Engineer: Which surface of the target does the binder cover? The target is a Cupin 2 conserved barrel domain-containing protein from Corynebacterium, and the design is an 82-residue minibinder.

Target: MRINEHEWELVEGLNLPYQEDENSTHAQSRQARAVPQVTKVAELEGATVVRLSFRAGDTMANHKAPRPILVLGQTGSVTFTIGDADAGEPVDEITLAPGKAVHVDEGKIHALHADAPAVVTLLILG

Starting design: GKITKKEFFDILKKEASKWDEVEGFPKNLPSWFKITLKSKKTGESLELFVNIFENFAAVQADLYKKGEDKPSTEKRLQYDLQ

Here is the predicted structure of the unmutated complex.
């Protein structure tokens, strides 16, 4: 657990790529699924900072979060889709890259896909 | 192979049962949560940061030794889910 009594905090490591090392593993199989690496970078007042590091072809299939989120492009490009076509919802698609961010309300279905290596910052708000 | 969300939740329950104090263990499996596990004997704590997606779960496990504010061990585990 990290305890911070300062009035500010520096967050580092937001752009680190997918790391294939002994501290990271798929519990069943390295080749079982092409999903990005999910890393908690920091716990801040009002937000949890998570790094999502994509290899080429990695996908996070449709899912939703219990809190609002803000997703920011860090390196490369990630295709971000919002909405669930299977439920008859409109589906919007945007490209996240450095300089762009998307805010998503809690409970709203979204997915992410990278054609090439990429990193985004996920802020879980609240 | 793949495990169910219930089997994953049971894995977390089994790990938590090894510790003296448990904070933040959810009653139902939300898509994001943190569990803090503490040992009274050693003063160590284990923080599990858990993200559940439709087809996989990611767990970051940070172990803190007594009195330390940085983890001595950091591990990242991913589980394929049915």
């Amino acid at each position: 657990m990290r305890i911070n009594e300062h009035e500010w905090e520096l967050v580092e490591g937001l752009n680190l790529p997918y790391q294939e090392d002994e501290n990271s593993t798929h519990a069943q199989s390295r080749q079982a699924r092409a999903v990005p690496q999910v890393t908690k970078v920091a716990e801040l007042e009002g937000a949890t900072v998570v790094r999502l590091s994509f290899r080429a072809g990695d996908t996070m299939a449709n899912h939703k979060a219990p809190r609002p989120i803000l997703v920011l492009g860090q390196t490369g490009s990630v295709t971000f889709t919002i909405g669930d076509a299977d439920a008859g919802e409109p589906v919007d698609e945007i490209t996240l890259a450095p300089g762009k961010a998307v805010h998503v309300d809690e409970g709203k279905i979204h997915a992410l896909h990278a054609d090439a290596p990429a990193v985004v910052t996920l802020l879980i708000l609240g | 192979g793949k495990i169910t969300k219930k089997e994953f939740f049971d894995i977390l329950k089994k790990e938590a049962s090894k510790w003296d104090e448990v904070e933040g263990f959810p009653k139902n499996l939300p898509s994001w949560f943190k569990i803090t596990l503490k040992s009274k004997k050693t003063g160590e704590s284990l923080e599990l940061f858990v993200n559940i997606f439709e087809n996989f779960a990611a767990v970051q496990a940070d172990l803190y030794k007594k009195g330390e504010d940085k983890p001595s061990t950091e591990k990242r585990l991913q589980y394929d889910l049915q």

Analyst: It covers several strands and neighbouring loops, where hydrophobic V35, V38 and M60 lie alongside charged D21, R33, K40 and E43. All structures and binding outcomes here are computed predictions rather than measurements.

Engineer: The binder's loop residue N55 grazes the target's R33, V35 and A61. What does N55D do?

Analyst: It is predicted to be harmless, with no real gain. The aspartate forms a salt bridge with target R33, but the starting sequence remains the working design.

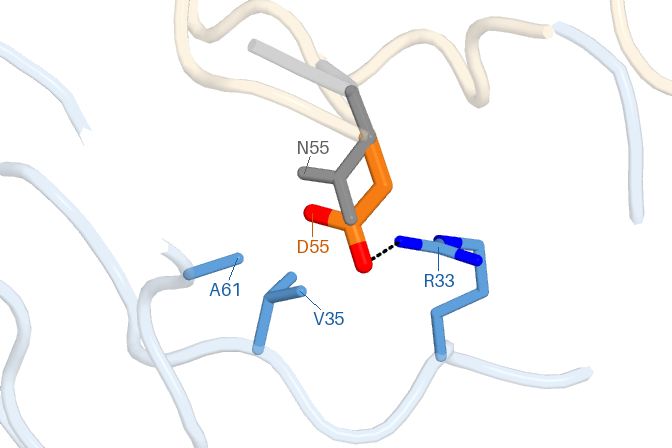
N55D, with the old side chain gray, the new one orange, and target R33, V35 and A61 blue. Here and below, any dashes link polar atoms that lie close in one sampled model; the description keeps to bonds found in a majority of the models.

Engineer: And L63F? That leucine, on binder strand 4, has no steady target contact.

Analyst: Predicted affinity is about level, so the mutation is left out. Phenylalanine finds no lasting partner either, and binder F56 and D80 lose contacts with target M60 and Q28, respectively.

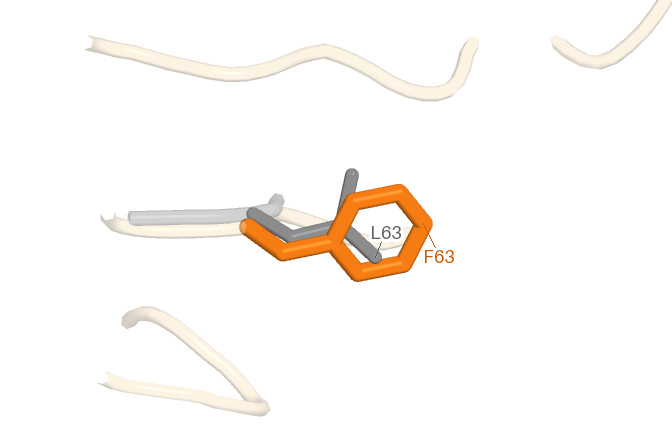
L63F, with no target residue close enough to draw.

Engineer: On binder strand 5, R76 forms a salt bridge with target D21, hydrogen-bonds to Q19 and S24, lies against S24 and T39, and pairs backbones with N23 and T25. What about R76Q?

Analyst: Predicted affinity falls, and the mutant cannot be placed confidently. Glutamine is shorter and neutral, so losing the salt bridge is a plausible cause.

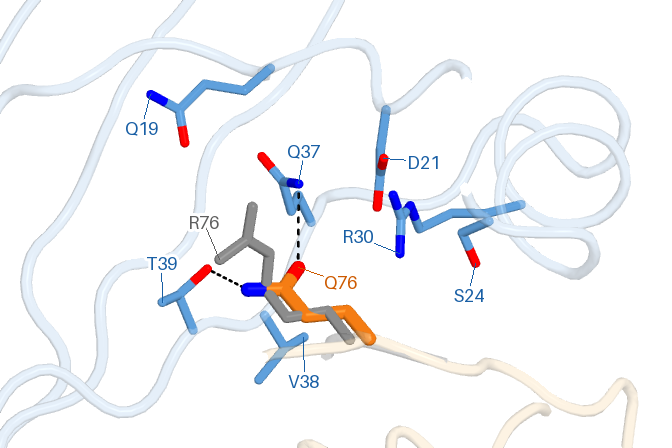
R76Q among target residues including Q19, D21, S24 and T39.

Engineer: Suppose E54I, N55D and Q60N come together. In the binder's loop, E54 brushes target N62 and H63, and N55 grazes R33. Q60, on strand 4, rests against target K40 and hydrogen-bonds to its backbone.

Analyst: The combination is predicted to be helpful, and all three enter the working design. N60 hydrogen-bonds to the backbone of target V38 and K40 and touches T39 and K40. D55 meets target R33 through packing, a salt bridge and a backbone hydrogen bond, while I54 only brushes N62. The shorter amide may fit the target strand better, but no single mutation can take credit, and N55D alone makes little predicted difference.

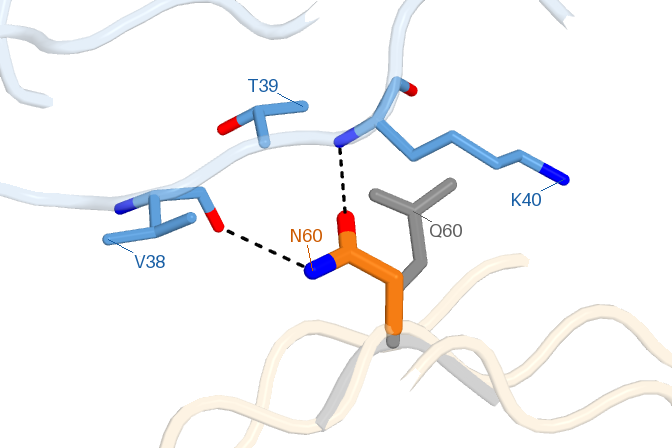
Q60N beside target V38, T39 and K40.

Engineer: Binder L77, on strand 5, leans on target T25. How does L77V fare?

Analyst: Predicted affinity falls sharply, with no reliable pose. Perhaps the shorter, beta-branched valine cannot reproduce leucine's packing.

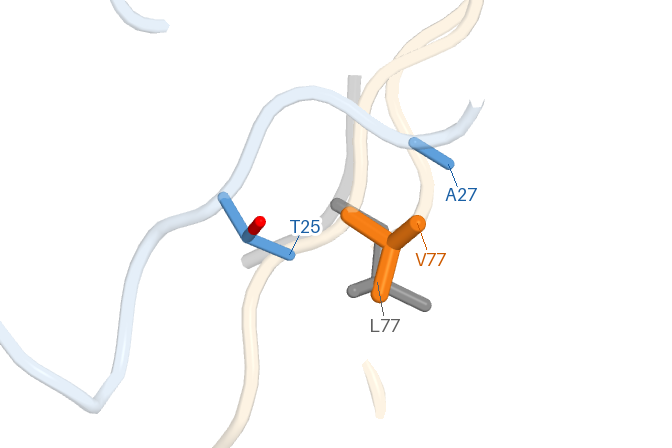
L77V laid onto the earlier design's pose, near target T25 and A27.

Engineer: What about P30N, in a binder loop where proline makes no lasting target contact?

Analyst: It is predicted to be harmful in this working design. Asparagine has no steady contact either, but the pose shifts and binder Y79 leaves target A27. An indirect effect through loop shape is possible.

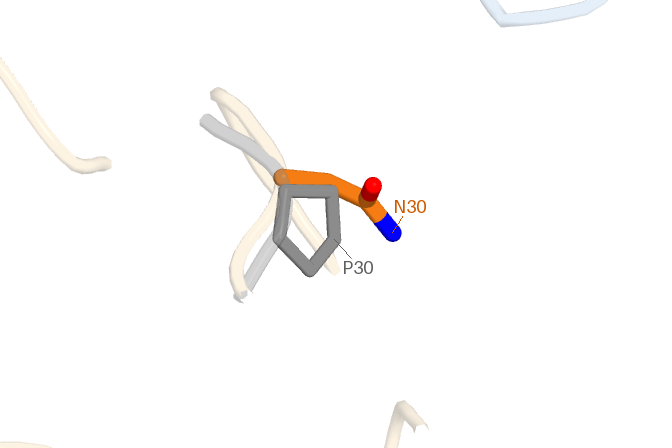
P30N, with the old binder laid onto the new pose and no target residue near enough to draw.

Engineer: Take I3S, K34V and L77T together. The binder's loop residue I3 touches target Q28, K34 on strand 2 forms a salt bridge with E43, and L77 contacts T25.

Analyst: This mutant is predicted to be very harmful to binding, and its placement is uncertain. It removes a charge partner for target E43 and shrinks two hydrophobic side chains, any of which could contribute.

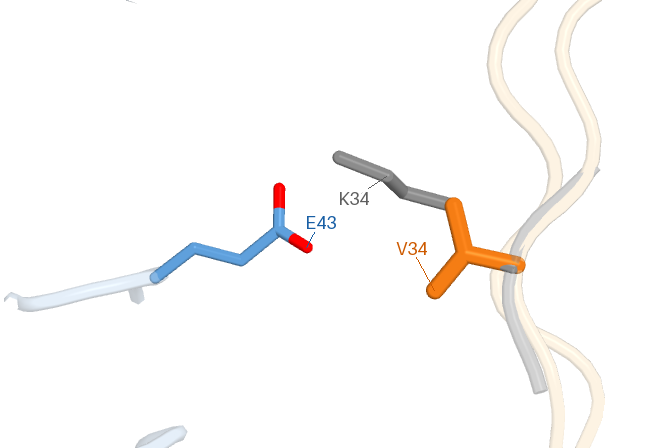
K34V laid onto the earlier design's pose, beside target E43.

Engineer: Binder G24 sits in a loop without steady target contact. What happens with G24N?

Analyst: Predicted affinity falls. N24 gains no steady partner. Binder I54 now meets target N62, but D55 loses its backbone hydrogen bond to R33, and R76 its bonds to N23 and S24. Glycine may permit a loop shape that keeps those groups aligned.

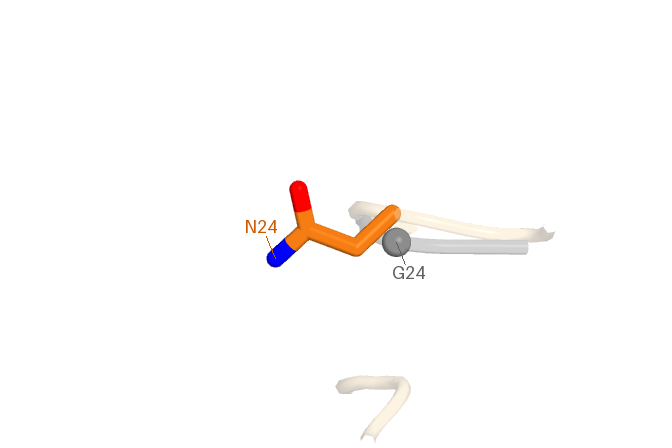
G24N, with no target residue within drawing range.

Engineer: And L29D, another binder loop position without steady target contact?

Analyst: Predicted affinity rises, and D29 joins the working design. It has no steady contact itself, yet binder W32 gains packing against target A65 and I69, and I54 against H63. The loop may settle differently, bringing those hydrophobic side chains closer.

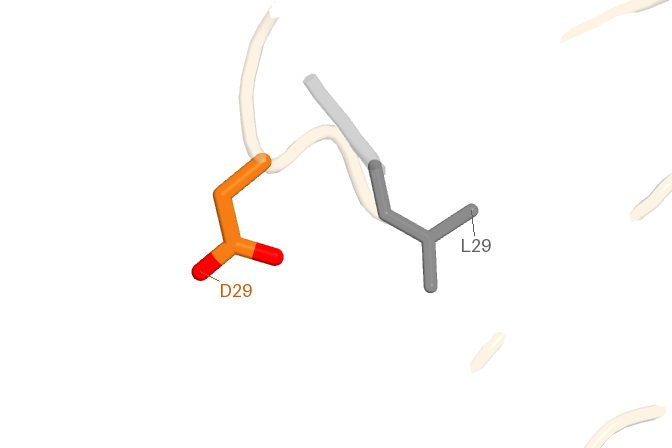
L29D, with no target residue close enough to show.

Engineer: Binder R76 still pairs with target D21 and bonds to N23, S24 and T25. What does R76E do?

Analyst: A large fall in affinity is predicted, without a trustworthy pose. Glutamate would put a negative charge near target D21, which may explain why it costs more than neutral glutamine.

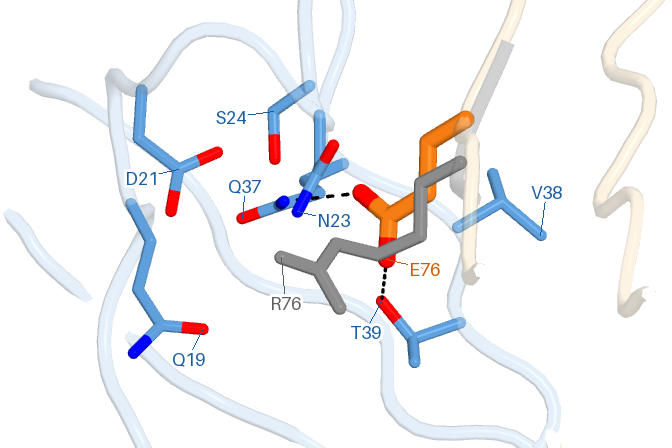
R76E among target residues including D21, N23, S24 and T39.

Engineer: Consider F49P, I54N and L77H. Binder F49, on strand 3, lies against target K40, T48, V50 and I124, while I54 touches H63 and L77 touches T25.

Analyst: Together they are predicted to be severely harmful, and no dependable pose emerges. Proline removes the aromatic ring and a backbone hydrogen-bond donor, so it could disrupt the strand, but its effect cannot be separated from the other two.

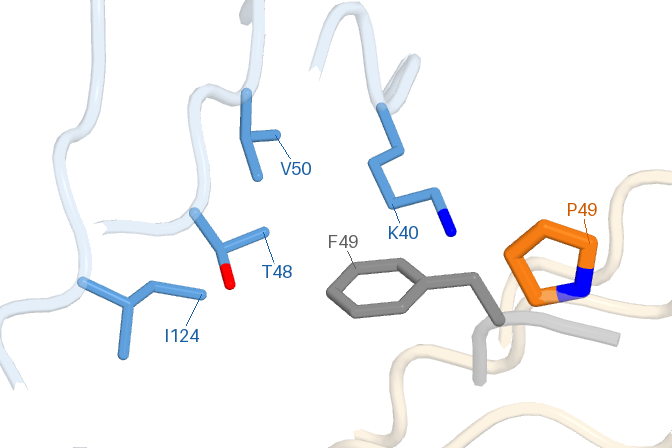
F49P near target K40, T48, V50 and I124.

Engineer: What does P30N do now that the binder carries D29? The proline still has no steady target contact.

Analyst: Here it is predicted to be helpful, and the working design takes it. N30 makes no steady contact, and binder I3 and Y79 lose their packing against target Q28, so contacts do not explain the gain. The two P30N mutants differ only at position 29, suggesting that these neighbours shape the loop jointly.

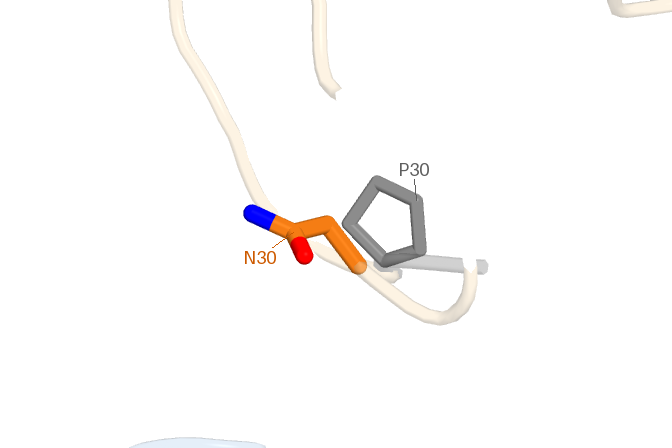
P30N, with no target residue near enough to show.

Engineer: How about R76H, replacing the binder arginine that contacts target D21, N23, S24, T25 and T39?

Analyst: Predicted affinity falls. Histidine keeps the backbone pairing with target N23 and T25 but loses the salt bridge, the S24 hydrogen bond and the T39 packing. Binder D80 also loses its bond to target H26. All three replacements point toward a need for a long, positive side chain.

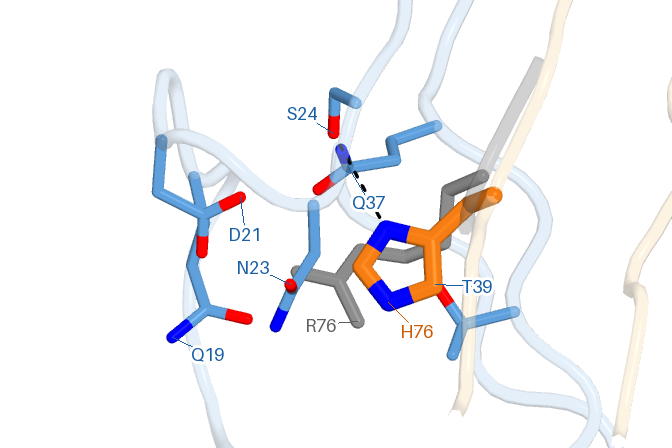
R76H among target residues including D21, N23, S24 and T39.

Engineer: Binder D80, on strand 5, hydrogen-bonds to target H26 and the backbone of R33, and rests against R33. What follows from D80K?

Analyst: It is predicted to be strongly harmful. Lysine only skims target Q31, A32 and R33, and R33 also loses its packing with binder K2 and its backbone hydrogen bond with D55. Lysine cannot accept hydrogen bonds as aspartate does, and its charge probably sits poorly beside arginine.

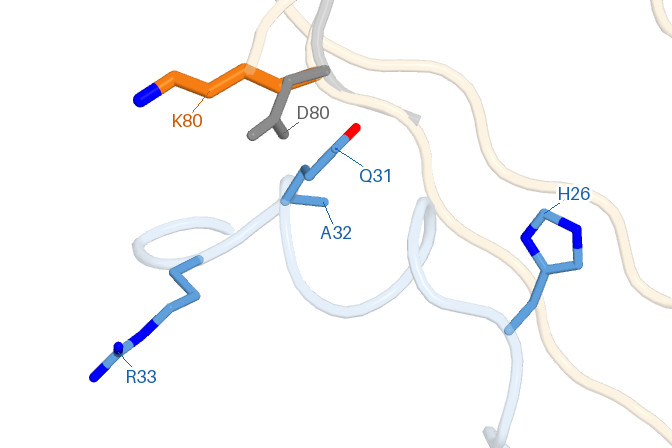
D80K beside target H26, Q31, A32 and R33.

Engineer: In this working design, binder F49 lies against target K40 alone. What about F49D?

Analyst: Predicted affinity falls steeply. Aspartate still touches target K40 and even forms a salt bridge with it, but sits near negative E43, while binder D80 loses its bond to the R33 backbone. The new charge pair apparently cannot offset that repulsion and the missing ring.

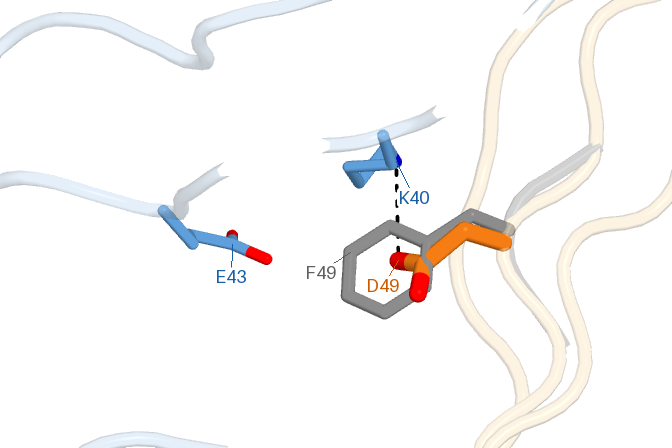
F49D beside target K40 and E43.

Engineer: And F49V, replacing that same ring against target K40?

Analyst: This is predicted to be very harmful, with the pose left uncertain. Valine adds no charge, so the size or flat face of phenylalanine seems to matter beyond simple hydrophobicity.

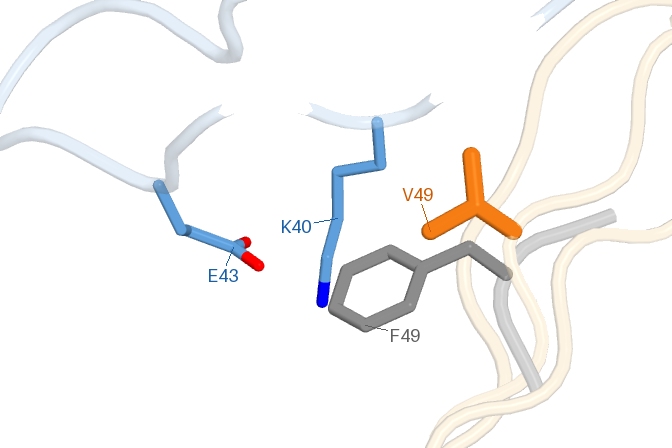
F49V near target K40 and E43.

Engineer: The binder's loop residue F53 nestles against target V38, M60 and H63. How does F53I fare?

Analyst: Predicted affinity falls a long way. Isoleucine keeps target M60 and H63 but loses V38, while binder W32 leaves I69 and I54 leaves H63. The ring probably spans this patch in a way the smaller side chain cannot.

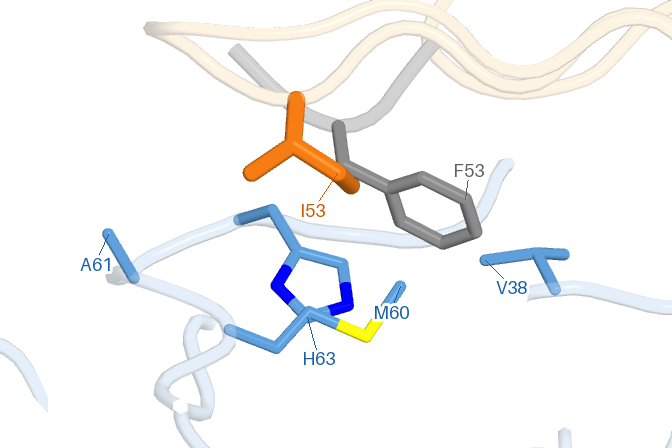
F53I among target V38, M60, A61 and H63.

Engineer: Which design comes out best overall?

Analyst: The one carrying L29D, P30N, E54I, N55D and Q60N. Its predicted affinity is far above that of the start, and its interface is modelled confidently.

Final design: GKITKKEFFDILKKEASKWDEVEGFPKNDNSWFKITLKSKKTGESLELFVNIFIDFAAVNADLYKKGEDKPSTEKRLQYDLQ

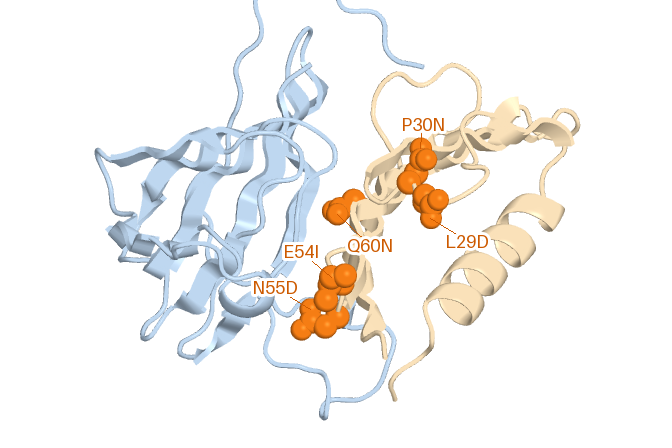
The final complex, with the target pale blue, the binder pale orange, and side chains that differ from the start as orange spheres.

Engineer: So what does this target want from a binder?

Analyst: The predictions favor a strand whose R76 and Q78 pair backbones with target N23, T25 and A27. Along it, they favor arginine at 76 facing target D21, leucine at 77 against T25, and aspartate at 80 beside H26 and R33. They also favor phenylalanine at binder positions 49, against target K40, and 53, across V38, M60 and H63. Binder W32 and F56 supply further hydrophobic packing, though neither is varied.

Binder I54, D55 and N60 are favored as a set, with the aspartate at target R33 and the short amide on the V38 and K40 backbone. Outside the contacts, the predictions favor binder G24 and D29, with N30 helping only alongside D29. They argue against reversing the charges at 76 or 80, shortening L77, or giving up either ring at 49 or 53, even in exchange for a salt bridge.